The target is a polymerase nucleotidyl transferase domain-containing protein from Thermoprotei, possibly a single domain of it: MGKAKSALASQHEALERAKSFVEKAKARASCLGLTLLGAYLVGSRARGDYLRDSDIDIILVVKGLKNLNFLERLQLFTDTLEPSIDLRIYDAEEWESTENTWINQLKQEAIKIDT

The starting design is an 88-residue minibinder: SPRVERVLRIFLKIANMFFIALKKNGVSKAVQNVFKKEVKYYYREVKKRVEGDPTLTPEEQLQVILKAIYEIMKELIKAMHEEEAANN

This is the structural model for those sequences.
């Protein structure tokens, strides 16, 4: 059995990376004159069923993006991209809507990333 | 070279995450093919850039990668808009 970093140690590092990432995203949004309303950890690392090599799933909630498709939203934050961070960007009105089952499920597991 | 291989591995990891996002968002096969062609092209461009300057720091290497990703995204957005225009 080879040496491997424990899943718990990887989670500590993932949470620190997520916090650092959100700080960069906040700075980028400010530079663009965008309002970043919140950032959330979702997926296996939020649920607690992560593995050592699980991605870090991050949601950014930003005002005023209704007219941009998902690629146009991601392009706004290209400078922040990192390997193993799965970035998803929701418009604030989309995120607050109660009519989307996917978003409602995400909200149930989401953990706010405080910076 | 281990240094160049590491940079290309990071580039491909980010590109693959984009490909997964494209598929989840239901982009057409034509747009997916544009993505694949652009990744193949920029893989070579990133390789050349990093091989050509051994003094690049890890931060500068990341900027080379992200610039390539940005250019790929521009071509995808263009392709999606052209596809939309053709359908109207």

The site centers on a target helix carrying Phe70, Leu71 and Leu74 alongside the polar Glu72 and Gln75. It continues through a loop containing Leu81 and Pro83, which leads into a strand. The binder covers this surface mainly with helices 1 and 3.

All structures and outcomes here are computational: a prediction, not an assay, decides each verdict. Each step makes one substitution in the parent sequence, meaning the best binder so far, and only an improvement is carried forward.

## Step 1: Met73 to Lys

Met73, on binder helix 3, rests against the target's Leu74 and Gln75. With Lys in its place, predicted binding worsens sharply. The variant cannot be placed on the target with confidence, so its contacts are unknown. The likely cost is burying a charge against a largely nonpolar surface.

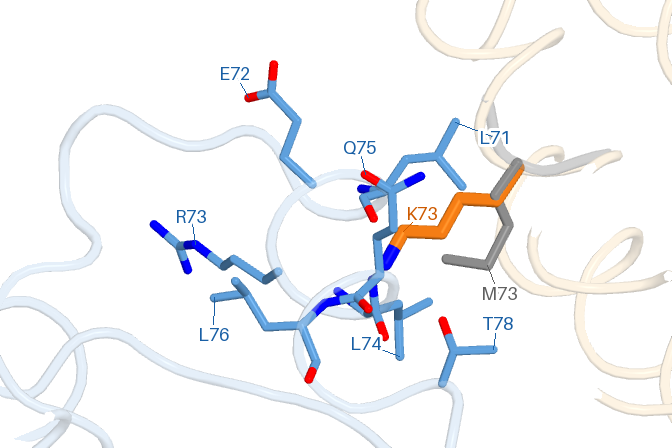
Met73 to Lys is overlaid on the parent's pose, with the old side chain gray, the new one orange and target residues, including Leu74 and Gln75, blue. Each close-up shows one of several predicted models, with close polar atoms joined by dashes; the discussion ignores those that don't recur across predictions.

## Step 2: Ile20 to Arg

Ile20, on binder helix 1, has no consistent contact with the target. With Ile20 to Arg, the modelled complex seems more tightly bound, and this variant becomes the parent sequence. Arg20 forms a salt bridge with Asp55 in a target loop. Its length and charge probably recruit a partner that Ile cannot use.

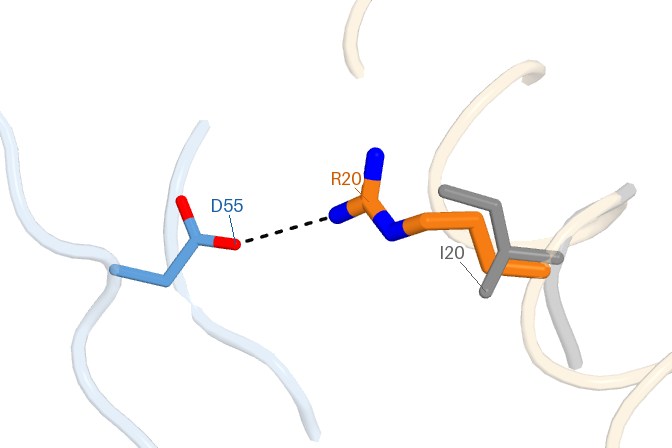
Ile20 to Arg is shown with target Asp55.

## Step 3: Ala21 to Val

Ala21, on binder helix 1, only grazes target Phe70. In the prediction, the Val variant looks like neither a better nor a worse binder than the parent sequence. Val21 settles against Phe70 while binder Ile10 loses contact with target Pro83, so gain and loss may cancel.

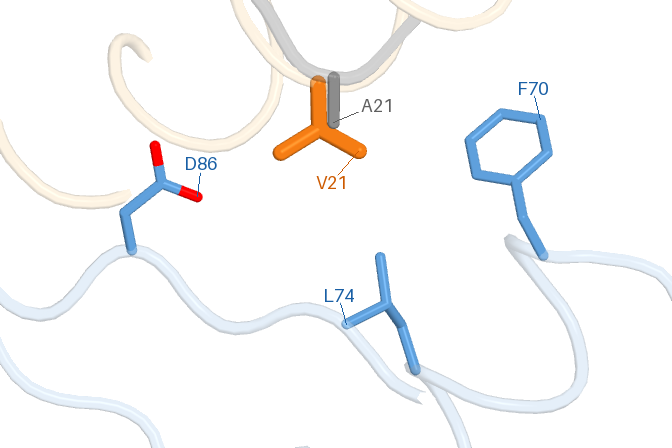
Ala21 to Val is shown with target Phe70, Leu74 and Asp86.

## Step 4: His81 to Tyr

His81, on binder helix 3, hydrogen-bonds to target Glu72. Introduce Tyr and the result is no real shift in predicted binding. Tyr81 keeps the hydrogen bond and also leans on Glu72, an extra contact that apparently adds little.

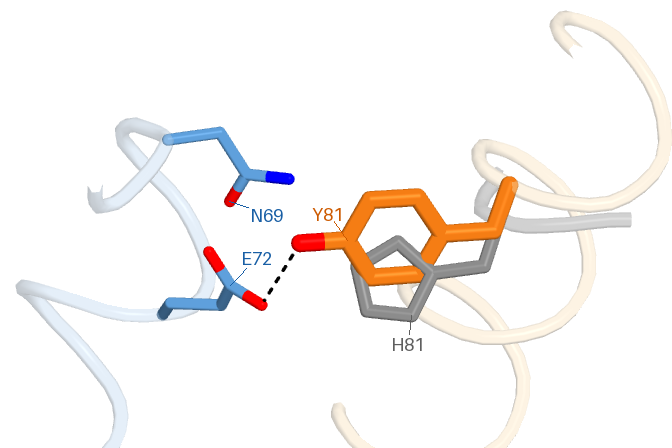
His81 to Tyr appears beside target Asn69 and Glu72.

## Step 5: Met17 to Trp

Met17, on binder helix 1, lies against target Pro83, Ser84 and Ile85. Set against the parent sequence, the Trp variant is computed to be roughly equivalent. Trp17 instead meets target Leu74, Leu81, Asp86 and Leu87, with a hydrogen bond to Asp86. The large ring seems to exchange one set of contacts for another of similar worth.

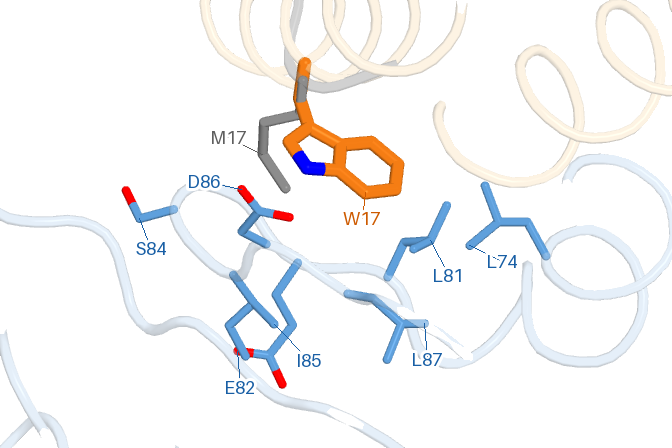
Met17 to Trp is drawn among target residues including Leu74, Leu81, Asp86 and Leu87.

## Step 6: Asn25 to Asp

Asn25, near the end of binder helix 1, sits against target Phe70. Applied to this binder, Asn25 to Asp is predicted to be detrimental to binding. The binder adopts a different pose, in which Asp25 has no stable partner. The two side chains are similar in shape, which points to the negative charge being unwelcome beside the aromatic ring.

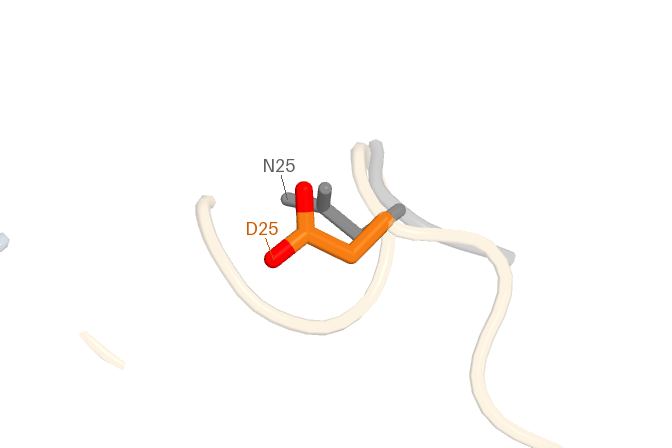
Asn25 to Asp is shown with the parent overlaid on the variant's pose.

## Step 7: Phe18 to Asn

Phe18, on binder helix 1, contacts target Leu71, Leu74 and Leu81. When it becomes Asn, predicted binding holds. Asn18 only brushes Leu74 and Leu81, but binder Ile14 now reaches Leu81. The ring appears dispensable despite its hydrophobic surroundings, perhaps because a neighbor compensates.

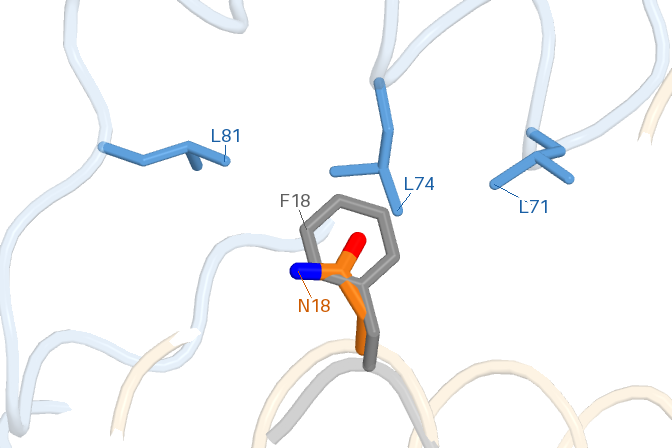
Phe18 to Asn is shown with target Leu71, Leu74 and Leu81.

## Step 8: Ala21 to Gln

The parent sequence still has Ala21, in marginal contact with target Phe70. With Gln there, the predicted complex seems more tightly bound, and the substitution is kept. Gln21 hydrogen-bonds to Asp86 on the target strand. Since Val makes no difference here, the benefit probably comes from a polar group with enough reach to meet the strand.

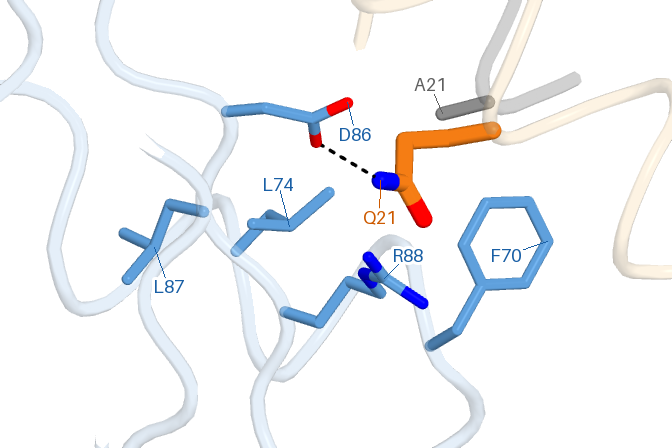
Ala21 to Gln appears with target Phe70, Leu74, Asp86, Leu87 and Arg88.

## Step 9: Leu22 to Asn

Leu22, on binder helix 1, nestles against target Phe70 and Leu71. The Asn variant looks, in the prediction, like a far worse binder than the parent sequence. The pose changes, and Asn22 makes no lasting contact. A small amide is presumably a poor cover for these two hydrophobic side chains, suggesting that Leu22 helps anchor the binder.

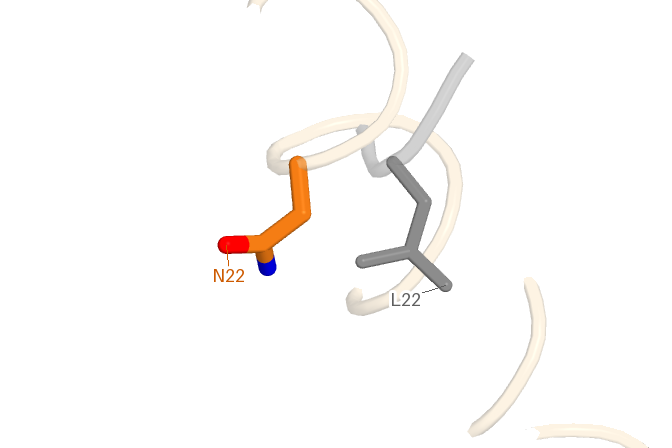
Leu22 to Asn is shown with the parent overlaid on the variant's pose.

## Step 10: Lys74 to Gln

The binder's Lys74, on helix 3, makes only glancing contact with target Gln75. Put Gln in its place and computed binding stays about where it was. The new amide hydrogen-bonds to Gln75, but such a bond may do little more than replace one made with water.

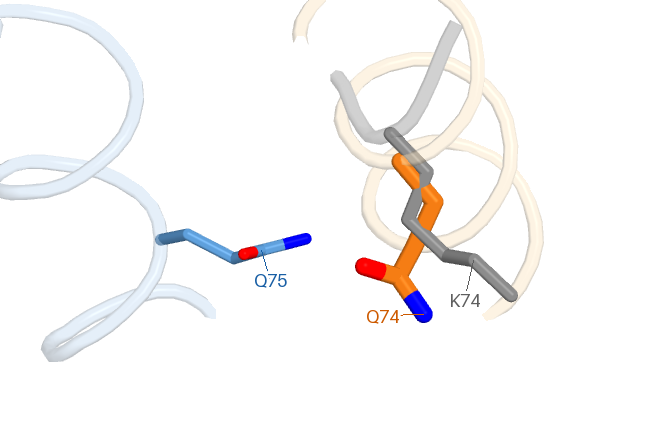
Lys74 to Gln is drawn beside target Gln75.

## Step 11: Ile77 to Lys

Ile77, on binder helix 3, spans target Leu71, Glu72 and Gln75. Compared with the parent sequence, the Lys variant is predicted to bind more weakly. Lys77 retains only the Glu72 contact. Binder Leu22 also parts from target Leu71, binder Met73 parts from target Thr78, and binder His81 loses its hydrogen bond. A nearby opposite charge apparently cannot repay the lost nonpolar packing.

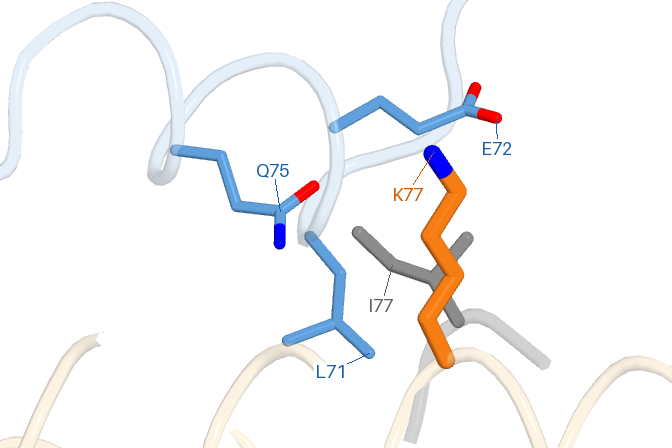
Ile77 to Lys is shown with target Leu71, Glu72 and Gln75.

## Step 12: Ile77 to Val

The same Ile77, touching target Leu71, Glu72 and Gln75, is now shortened to Val. This substitution is predicted to harm binding. Val77 no longer reaches Gln75, binder Phe18 loses target Leu71, and binder Met17 loses target Ser84 and Ile85. Taken with Lys, this suggests that the position needs both the size and the nonpolar character of Ile.

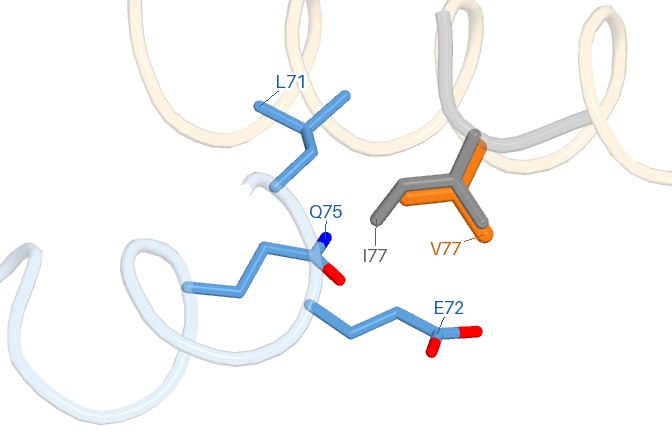
Ile77 to Val is shown with target Leu71, Glu72 and Gln75.

## Step 13: Lys24 to Glu

Lys24, on binder helix 1, forms a salt bridge with target Asp86 but also lies near the positive charge of target Arg88. On reversing its charge with Glu, predicted binding improves greatly, giving a new parent sequence. Glu24 pairs with Arg88, and binder Gln21 gains a hydrogen bond to the backbone of target Leu87. Turning repulsion into attraction probably outweighs the contacts lost, including those of binder Met17 with target Ser84 and Ile85 and of binder Leu66 with target Leu81.

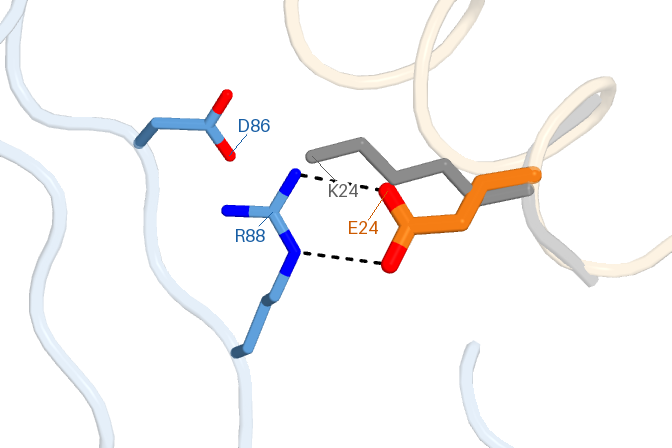
Lys24 to Glu appears with target Asp86 and Arg88.

## Step 14: Ile14 to Val

Ile14, on binder helix 1, rests on Glu82 and Pro83 in the target loop. With Ile14 to Val, the modelled complex seems more loosely bound. Val14 scarcely reaches Pro83. Binder Lys13 shifts from target Pro83 to Ser84, binder Met17 regains target Ser84 and Ile85, and binder Leu66 loses target Asp79. Val may be too short to support the loop.

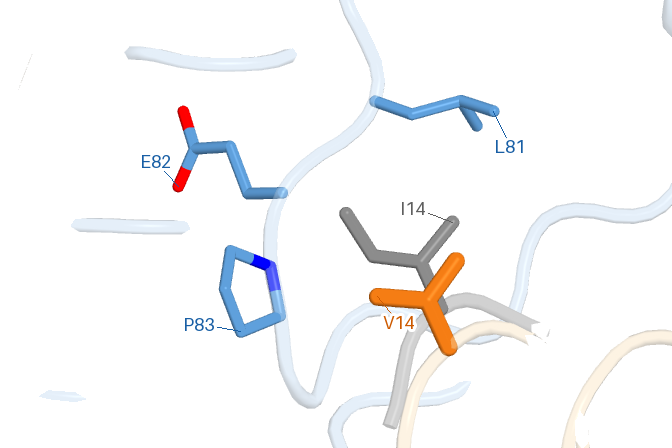
Ile14 to Val is drawn with target Leu81, Glu82 and Pro83.

## Step 15: Phe18 to Val

Binder Phe18 still lies against target Leu71, Leu74 and Leu81. The Val variant is predicted to be a better binder than the parent sequence, and replaces it. Val18 only skims Leu71 and Leu74, and binder Gln21 loses its bond to target Asp86. However, binder Met17 now contacts target Leu74 and Leu81, and binder Leu66 regains Leu81. Removing the ring may let these neighbors settle in. Asn, neutral in an earlier parent, also frees space but may be too polar to profit.

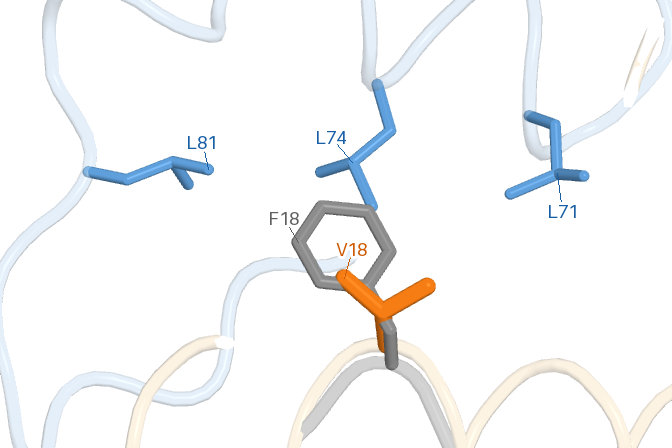
Phe18 to Val is shown with target Leu71, Leu74 and Leu81.

## Step 16: Ile14 to Leu

Binder Ile14 now contacts target Leu81, Glu82 and Pro83. Introduce Leu and there is no clear shift in expected binding. Leu14 touches the same residues only lightly, while binder Lys13 loses target Pro83 and binder Leu66 loses target Leu81. These thinner contacts do not explain the tolerance, though Leu, unlike Val, preserves the volume of Ile.

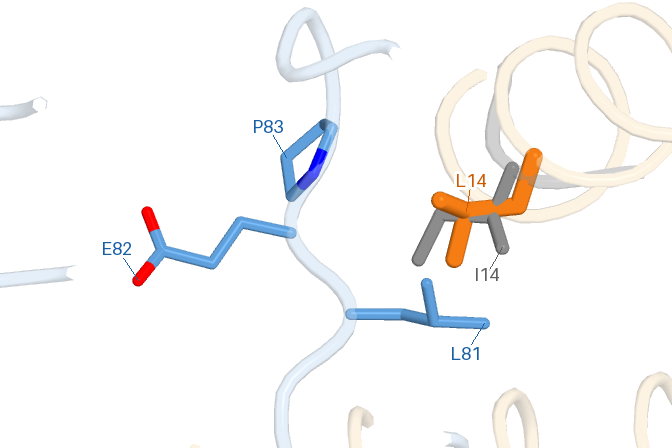
Ile14 to Leu is drawn with target Leu81, Glu82 and Pro83.

## Step 17: Val18 to Ile

Binder Val18 is in slight contact with target Leu71 and Leu74. Against the parent sequence, Val18 to Ile is predicted to be about equivalent. Ile18 touches both leucines just as lightly, and binder Gln21 recovers its hydrogen bond to target Asp86 without evident benefit. Either branched side chain seems to fit.

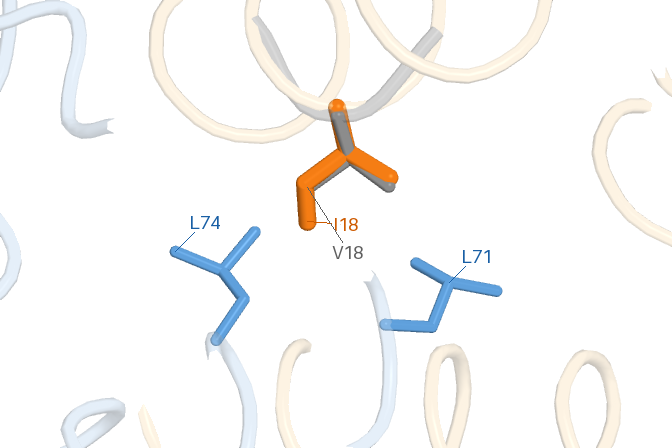
Val18 to Ile appears beside target Leu71 and Leu74.

## Step 18: Tyr70 to Asn

Tyr70, on binder helix 3, lies along target Gln75 and Thr78 and makes a backbone hydrogen bond to Gln75. In this binder, Tyr70 to Asn is predicted to be neutral for binding. Asn70 gives up the ring's packing but hydrogen-bonds to Gln75, which may be enough at this polar spot.

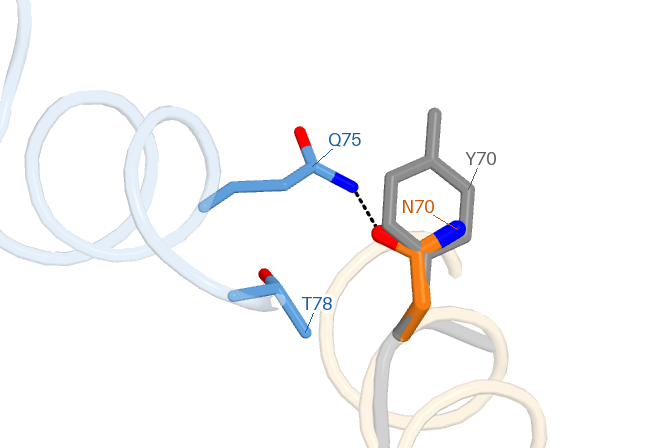
Tyr70 to Asn is shown with target Gln75 and Thr78.

## The resulting design and the target's preferences

The best design carries Phe18 to Val, Ile20 to Arg, Ala21 to Gln and Lys24 to Glu, all on helix 1: SPRVERVLRIFLKIANMVFRQLKENGVSKAVQNVFKKEVKYYYREVKKRVEGDPTLTPEEQLQVILKAIYEIMKELIKAMHEEEAANN

It is predicted to bind far better than the starting design, and its interface is modelled with confidence.

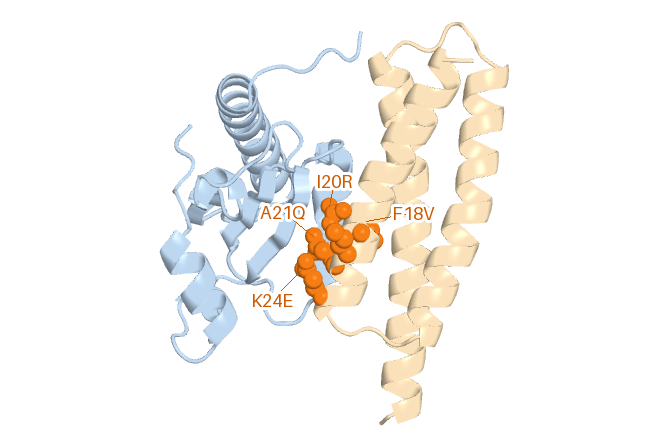
The whole complex shows the target in pale blue and the binder in pale orange, with side chains that differ from the start as orange spheres.

The predictions favor a nonpolar center over the target's Phe70, Leu71 and Leu74, carried by binder Leu22, Met73 and Ile77. Binder Val27, Leu76 and Met80 also touch this patch, though their importance is untested. Binder position 14 does best with the bulk of Ile or Leu against the target loop, position 18 with Val or Ile, and position 25 with neutral Asn rather than Asp.

Beside that center, the predictions favor long polar side chains matched to the target: Arg20 for target Asp55 and Asp86, Gln21 for the target strand and, with the largest gain, Glu24 for target Arg88. Binder positions 17, 70, 74 and 81 tolerate the one alternative tried at each, and an added contact alone does not ensure stronger predicted binding.

The binder choices predicted to hurt are Lys at 73 or 77, Asn at 22, Asp at 25, shortening Ile14 or Ile77 to Val, and leaving a positive charge at 24 facing the target's Arg88.